The target was a fungal nuclear transport factor 2.

Target sequence: MADINEIAKQFTDYYYSTFDSNRANLAPLYRDHSMLTWEDKQLQGTAAILNQLQGLPFAQVQHKVITRDAQPASDTVASILVLVTGQLLVDDGANVLSYSQMFHLVPDGGSYFVLNDVFRLVYG

Starting minibinder: SSERLTPQAIERIALRIFSEEFLERMRRASEEERERLFEEAVEELREEVERLIEEQRDILSEGEIKMLRPALNFAIEVQKARVSEYLRENQ

Structure prediction before any mutation:
């Protein structure tokens, strides 16, 4: 049995390290039919998703994961739902924003891609 | 050898090492041998990626290097899951 909690941990470490270092490199994790909800915006496809992420007003950002939960997403496919709650430390921590984010990871070609991505800032 | 190391390159290296032939070797091996074979493959992946990072240190940015080791760790965990699923389905 695959350890979905360890997969989720390693995925979020990779995702957030990439996001915080050079978020353009997230493009290969998305597909034409991937969807991102960023607050009240819904976007579909790698190009639209990357345009949104690269357009965010974060000169410097660091994700701090506080909680991470993982569950199988399907009875028939080894897909994984990952729920993160955490903080964005913007501009070396001058601004701290709480957030939640859900990833739906789907196996493809011996790896995983993000089919669904839902991001929300959490306001107290 | 001059191509920039990326997380996708790590993924391709991982799939080459954890080939279908490797999965079949794992299936046929005893439980004792499986642990050894798996760890040898992981070490091969780790050594190849670390070699490429060192080889390309002068052309990779700090940000690129920061993401490559998490990408390696993720690739290892993905391959562990692939091996586990293969063994379960093929008994």
């Amino acid at each position: 049995m695959a350890d979905i909690n360890e997969i989720a941990k390693q995925f979020t470490d990779y995702y957030y390290s990439t996001f915080d270092s050079n978020r353009a490199n997230l493009a290969p994790l998305y597909r034409d039919h991937s969807m991102l909800t960023w607050e009240d915006k819904q976007l579909q496809g790698t190009a639209a998703i990357l345009n949104q992420l690269q357009g965010l007003p974060f000169a410097q950002v660091q994700h701090k994961v506080i909680t991470r939960d993982a569950q199988p997403a399907s009875d028939t496919v080894a897909s994984i739902l990952v729920l993160v709650t955490g903080q964005l430390l913007v501009d070396d921590g001058a601004n701290v924003l709480s957030y939640s984010q859900m990833f739906h990871l789907v196996p493809d070609g011996g790896s995983y891609f993000v089919l669904n991505d839902v991001f929300r800032l959490v306001y107290g | 050898s001059s191509e920039r190391l990326t997380p996708q390159a790590i993924e391709r290296i991982a799939l080459r090492i954890f080939s279908e032939e490797f999965l079949e070797r794992m299936r046929r091996a005893s439980e004792e041998e499986r642990e050894r074979l798996f760890e040898e493959a992981v070490e091969e992946l780790r050594e190849e990626v670390e070699r490429l990072i060192e080889e390309q240190r002068d052309i990779l940015s700090e940000g690129e290097i920061k993401m490559l080791r998490p990408a390696l760790n993720f690739a290892i965990e993905v391959q562990k899951a692939r091996v586990s699923e293969y063994l379960r389905e093929n008994q």

All structures and outcomes described here were predicted by computer, and no binding was measured.

The first step mutated the binder from A to E at position 71, in helix 4, where the alanine lay against the target's Y14. The variant ranked far lower than the starting design, which remained the baseline. No reliable binding pose emerged. Glutamate is longer than alanine and charged, and there was probably neither room nor a charge partner for it beside the tyrosine ring.

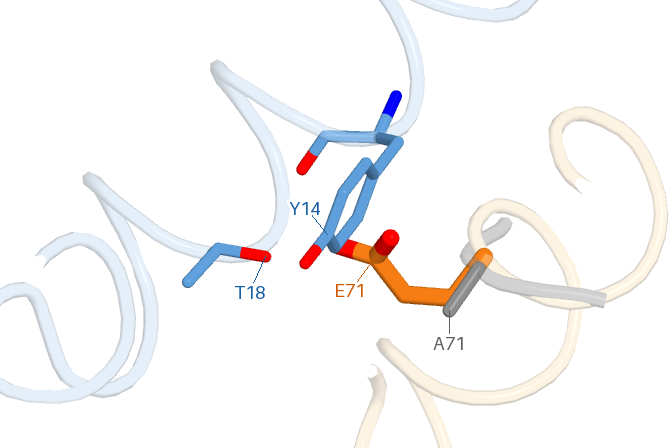
A to E at position 71, overlaid on the baseline pose, with the old side chain in gray, the new one in orange and target residues Y14 and T18 in blue. Dashes in these pictures mark polar contacts in a single prediction; the text counts only contacts that most of the models share.

Step 2 was Q to H at position 79, further along helix 4. The glutamine formed a hydrogen bond to the backbone of G110, in a target loop. The ranking hardly moved, and the baseline stood. Histidine only grazed G110, while a backbone hydrogen bond appeared between binder G63 and target S21, so a loss and a gain may have offset each other.

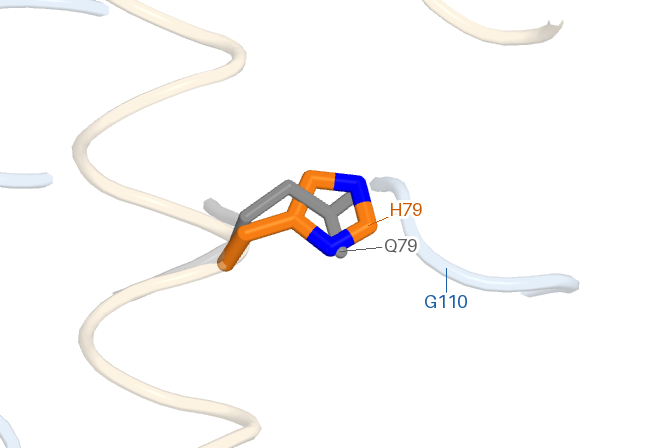
Q to H at position 79, beside target G110.

Step 3 combined A to I at position 71 with V to F at position 78. On the target, the alanine touched Y14 and the valine touched S111 and Y112. This pair scored far below the baseline and was dropped. The binder could not be placed with confidence. Both mutations added bulk to the contact face of helix 4, which suggested crowding, although their effects could not be separated.

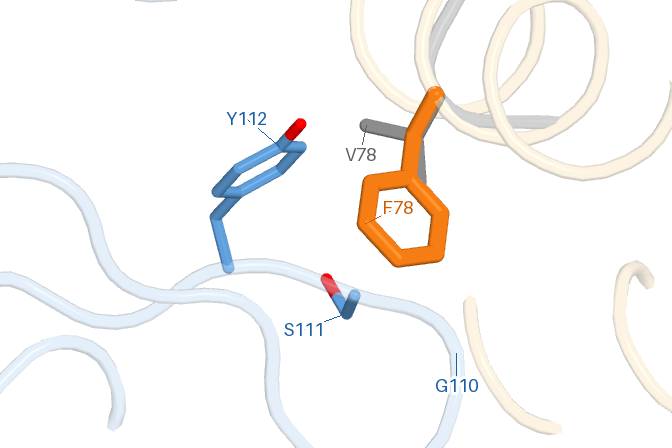
V to F at position 78, overlaid on the baseline pose, with target G110, S111 and Y112.

Step 4 made two mutations in helix 4, F to S at position 74 and E to K at position 77. The phenylalanine nestled among target Q10, F11, Y14 and Y112. The glutamate lay against target Q10 and E6, close to the latter's negative charge. Together the mutations were expected to hurt badly, and neither was kept. The variant had no dependable pose. Lysine might have suited E6, but losing a ring from a largely aromatic patch plausibly outweighed any such benefit.

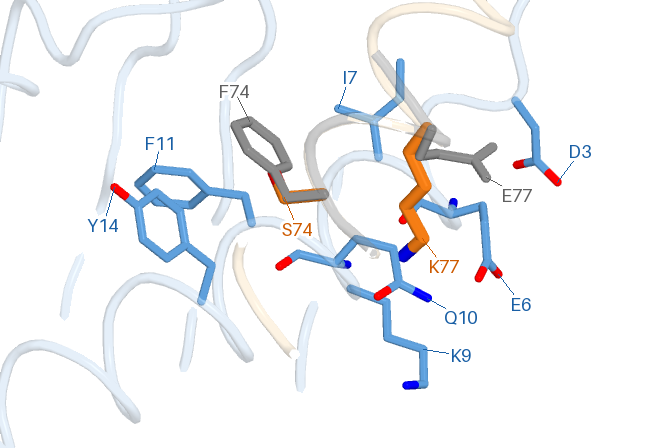
F to S at position 74 and E to K at position 77, overlaid on the baseline pose, with target residues including E6, Q10, F11 and Y14.

In step 5, L to F at position 15 came with P to I at position 70. The leucine, in helix 1, just brushed target G109 and G110, and the proline, in helix 4, rested on target Y14 and S17. The design ranked much lower, leaving the baseline unchanged. Its placement on the target was uncertain. Either larger side chain could have been in the way, and replacing proline could also have altered the shape of the helix.

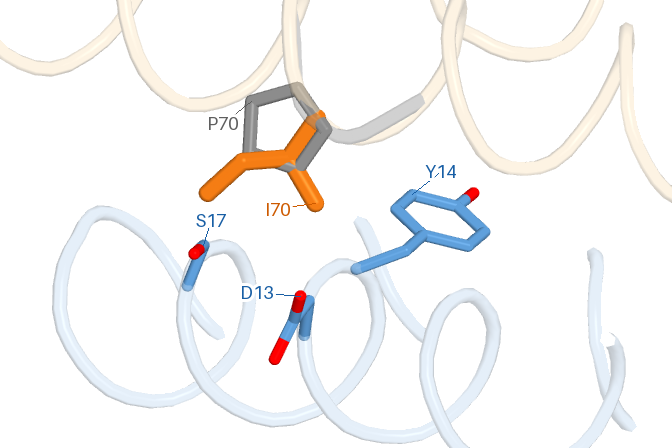
P to I at position 70, overlaid on the baseline pose, with target D13, Y14 and S17.

Step 6 returned to the alanine facing target Y14, with A to L at position 71. This variant was predicted to bind more weakly and was set aside. Leucine still touched Y14, but binder P7 lost its contact with that tyrosine. Since leucine is uncharged, the result pointed to size as a problem in itself: extra bulk here may have held helix 1 away from the target.

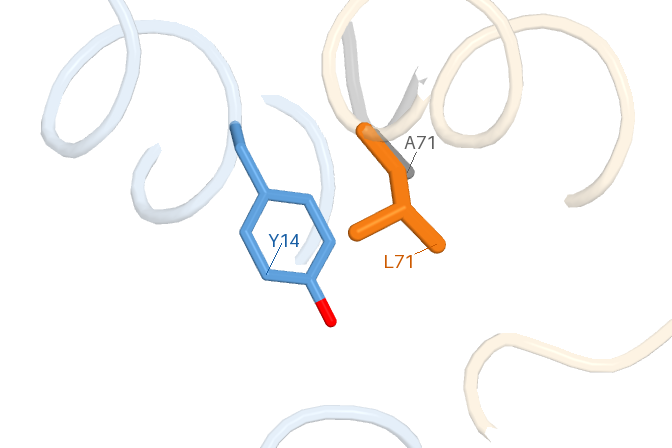
A to L at position 71, beside target Y14.

Step 7 changed P to M at position 7, in helix 1, where the proline also leaned on target Y14. It scored below the baseline, so the proline stayed. Methionine kept the Y14 contact, and binder N73 settled against target Q10. These contacts did not explain the drop, though a flexible methionine may cost more to hold still than a rigid proline.

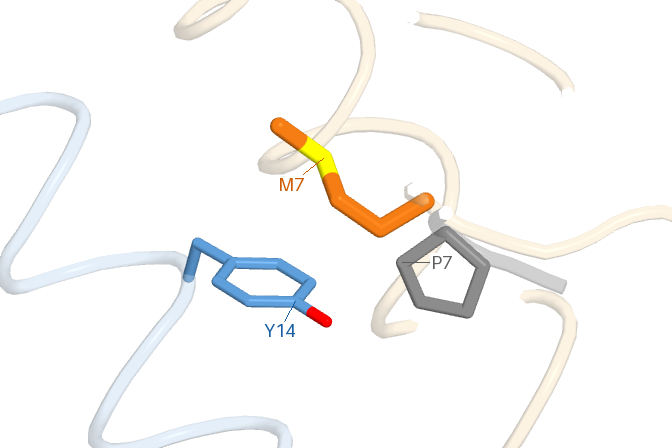
P to M at position 7, beside target Y14.

Step 8 paired G to F at position 63 with N to S at position 73, both in helix 4. The glycine had only a glancing contact with target S21, as did the asparagine with target Q10. The pair ranked lower and was discarded. The binder adopted a different pose, in which its F63 lay against target Q10, F11 and Y14, with a backbone hydrogen bond to Q10, while its S73 found no lasting partner. The new ring may have competed for the patch that binder F74 had occupied, but neither mutation was tested alone.

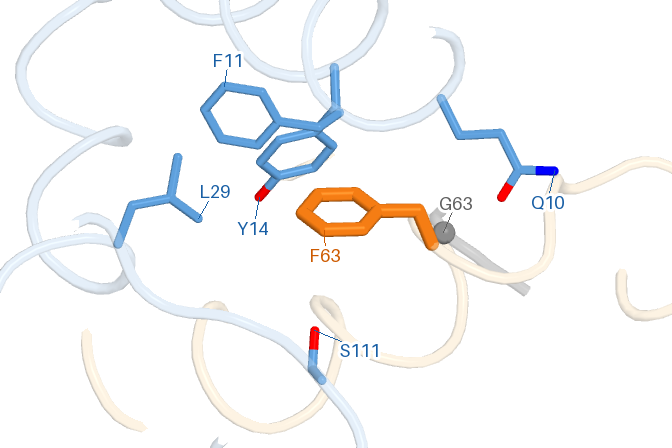
G to F at position 63, with the old binder overlaid on the new pose, near target Q10, F11, Y14, L29 and S111.

Step 9 was N to L at position 73, again replacing the asparagine that skimmed target Q10. The mutation was expected to hurt and was not carried forward. Leucine made fuller contact with Q10, and a backbone hydrogen bond formed between binder K66 and target S17. Added contact was thus no guarantee of a better design. Perhaps a small polar amide suited the neighboring glutamine better than a hydrocarbon did.

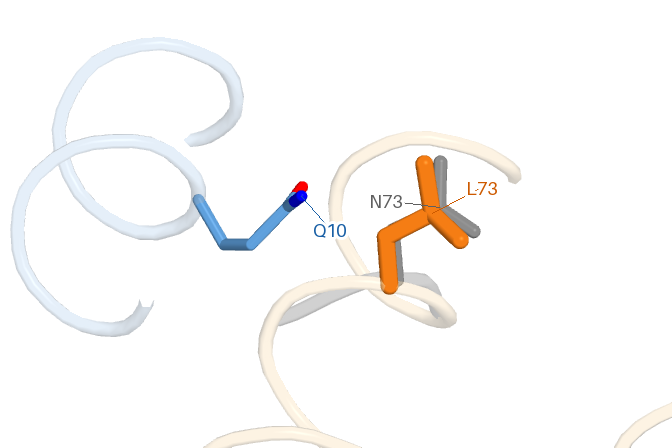
N to L at position 73, beside target Q10.

Step 10 introduced R to Y at position 82, in helix 4, where the arginine rested against target G110. The variant was predicted to bind more tightly and became the baseline. Tyrosine lay against target P107, G110 and S111 and formed hydrogen bonds to the backbone of D108, G110 and S111. Binder N73 also drew closer to target Q10. A glycine-rich loop leaves its backbone accessible, which probably suited a flat ring tipped with a hydroxyl group.

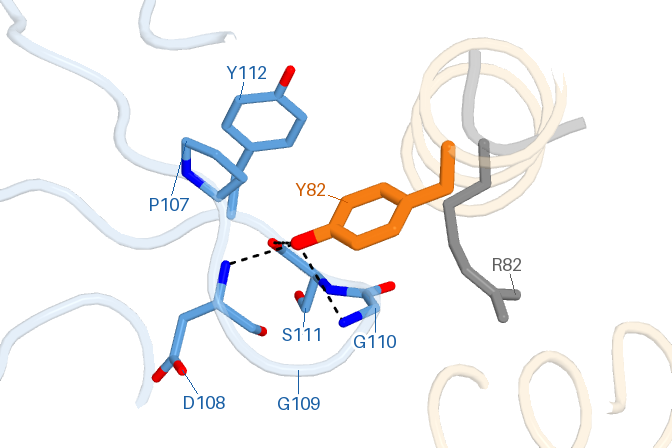
R to Y at position 82, with target residues P107 through Y112.

With Y82 in the binder, step 11 tested V to F at position 78 by itself. The valine sat against target S111 and Y112. The result scored below the new baseline and was dropped. Phenylalanine reached target G110 as well, but binder Q79 lost its hydrogen bond to G110, and binder Y82 lost both its contact with target P107 and its bond to D108. Despite some packing gained elsewhere, the large ring seemed to disturb its neighbors' hold on the loop.

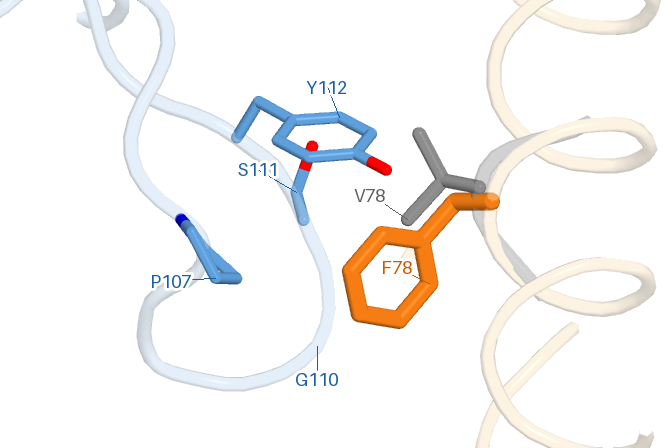
V to F at position 78, with target P107, G110, S111 and Y112.

Step 12 joined P to F at position 70 with V to F at position 78. In the baseline, the proline touched target Y14 and the valine touched target S111 and Y112. The double mutant ranked far lower and was not retained. No convincing complex was predicted. The fall was steeper than with F78 alone, implying that F70 added harm, perhaps by crowding Y14 or by removing the proline's backbone constraint.

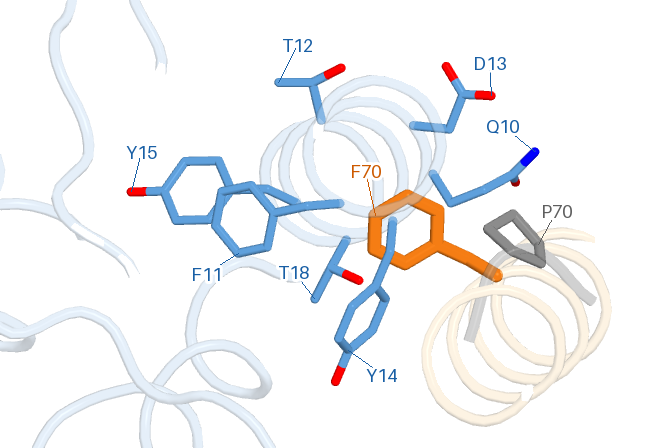
P to F at position 70, overlaid on the baseline pose, with target residues Q10 through Y15 and T18.

Step 13 brought V to A at position 78 and Q to E at position 79. The valine contacted target S111 and Y112, and the glutamine bonded to the backbone of target G110. This design scored about level with the baseline, which was kept. Alanine touched only Y112, and glutamate scarcely reached G110. Binder F74 gained packing against Y112, while binder Y82 gained target G109 but gave up P107 and its bonds to D108 and G110. The exchanges apparently balanced.

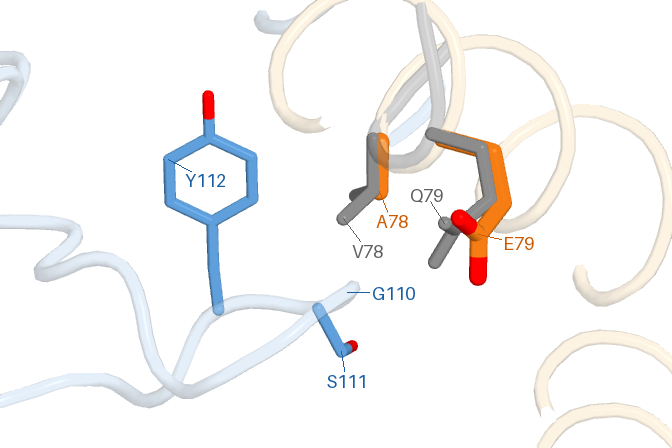
V to A at position 78 and Q to E at position 79, with target G110, S111 and Y112.

Step 14 was N to H at position 73, where the asparagine now lay against target Q10. The variant was predicted to bind more weakly, so asparagine remained. Histidine touched the same residue, and the contacts offered no explanation. Taken with the leucine result, this hinted that the position disfavored side chains larger than asparagine, even polar ones.

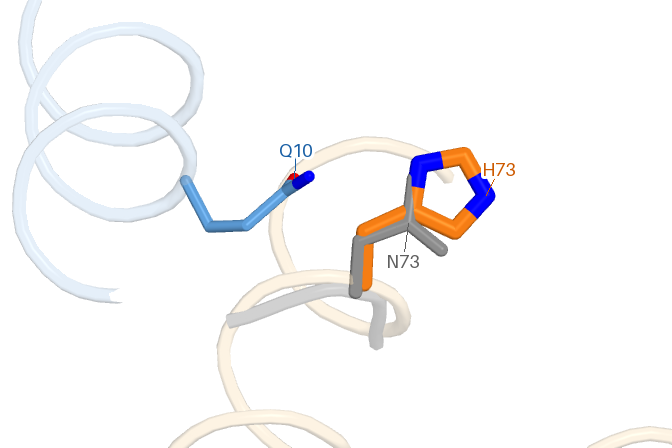
N to H at position 73, beside target Q10.

Step 15 changed S to E at position 84, a helix 4 residue touching the target's M1. The mutation was expected to make little difference and was not adopted. Glutamate kept that contact and added a hydrogen bond to the backbone of target A2, but binder N73 and Y82 lost packing against target Q10 and S111, respectively. Chain ends are often mobile, so the new bond may have been worth little.

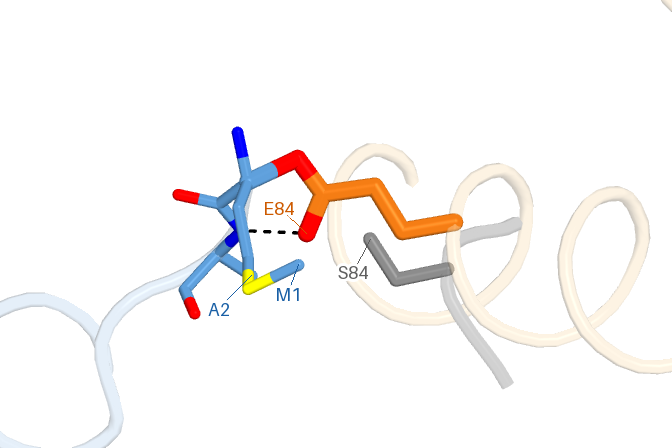
S to E at position 84, with target M1 and A2.

Step 16 was M to V at position 67, in helix 4, where the methionine reached target T18 and N25. The design ranked higher and replaced the baseline, carrying V67 along with Y82. Valine sat against target S17 and T18 and no longer reached N25. A compact hydrophobic group probably fitted these short side chains well, with less flexibility to lose on binding.

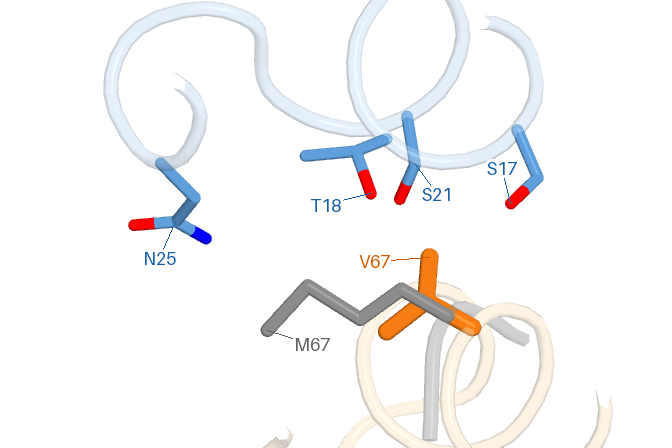
M to V at position 67, with target S17, T18, S21 and N25.

Step 17 combined V to A at position 78 with Q to H at position 79. As before, the valine lay on target S111 and Y112, and the glutamine bonded to the backbone of target G110. The pair scored above the baseline, and both mutations were carried forward. Alanine kept the Y112 contact, while histidine both bonded to the G110 backbone and lay against that residue. Binder F74 and Y82 gained packing on target Y112 and G109, respectively. In helix 1, binder Q8 and L15 lost their contacts with target P28 and G110, and binder E11 lost its hydrogen bond to target S111.

The smaller residue at position 78 may have let helix 4 settle closer to the loop. On earlier baselines, H79 alone and A78 paired with E79 had each been neutral, so the benefit plausibly depended on the combination or on the mutations already in place.

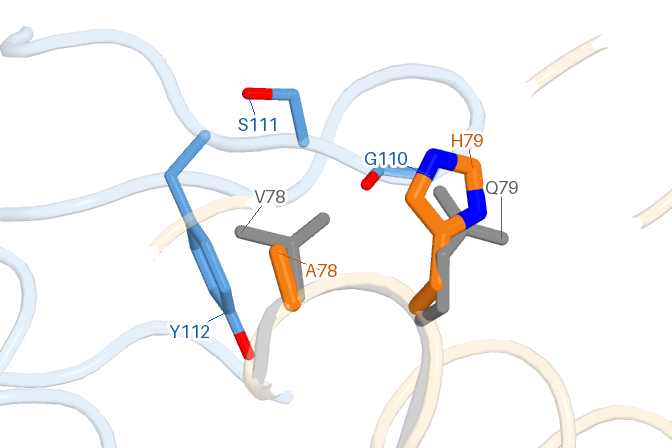
V to A at position 78 and Q to H at position 79, with target G110, S111 and Y112.

Step 18 made the mutation A to G at position 71, removing the methyl group that touched target Y14. Predicted binding was essentially unchanged, and the alanine stayed. Glycine made only faint contact with Y14, while binder A78 picked up target S111. Along with the larger residues tried here, this suggested that being small mattered more than the contact itself.

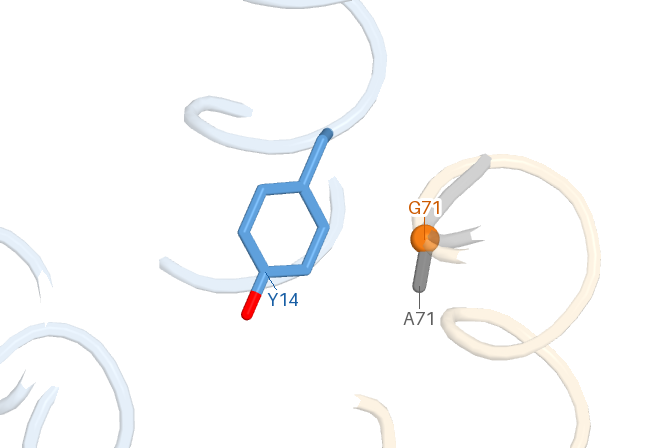
A to G at position 71, beside target Y14.

The best design overall came from step 17. It ranked far higher than the starting design, and its interface was predicted with confidence. It carried M to V at position 67, V to A at position 78, Q to H at position 79 and R to Y at position 82.

Final sequence: SSERLTPQAIERIALRIFSEEFLERMRRASEEERERLFEEAVEELREEVERLIEEQRDILSEGEIKVLRPALNFAIEAHKAYVSEYLRENQ

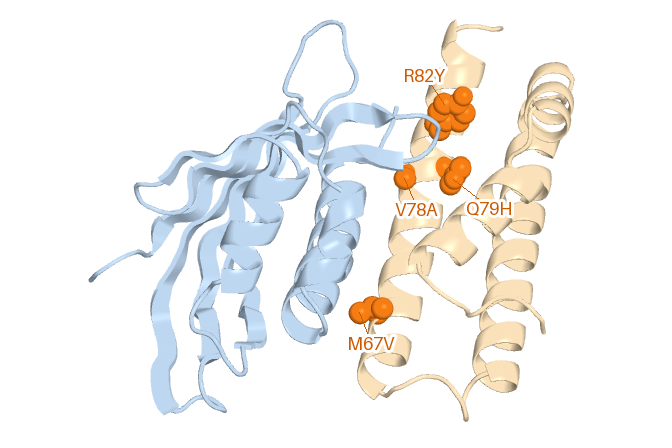
The final complex, with the target in pale blue, the binder in pale orange and side chains that differ from the start as orange spheres.

The predictions favored a binder that laid helix 4 across the target's helix from E6 to T18 and the stretch from G109 to Y112. At the center was an aromatic ring at binder position 74, among target Q10, F11, Y14 and Y112. Around target Y14 they favored compact binder residues: proline at positions 7 and 70, and alanine or glycine at 71. A short hydrophobic side chain suited position 67, next to target S17, and asparagine suited 73, next to target Q10. Facing the target's loop, the preference was for tyrosine at 82, which in the final model lay against G109 and G110, and for alanine at 78 together with histidine at 79. Binder E77 touched target E6, I7 and Q10 despite the nearby like charge, and reversing its charge was never tested alone.

The choices to avoid, by the same predictions, were a larger or charged residue at position 71, a larger one at 73, phenylalanine at 78 and methionine at 7. Bulky residues at 63 or 70 and removal of the ring at 74 also fared poorly, though only paired mutations tested them.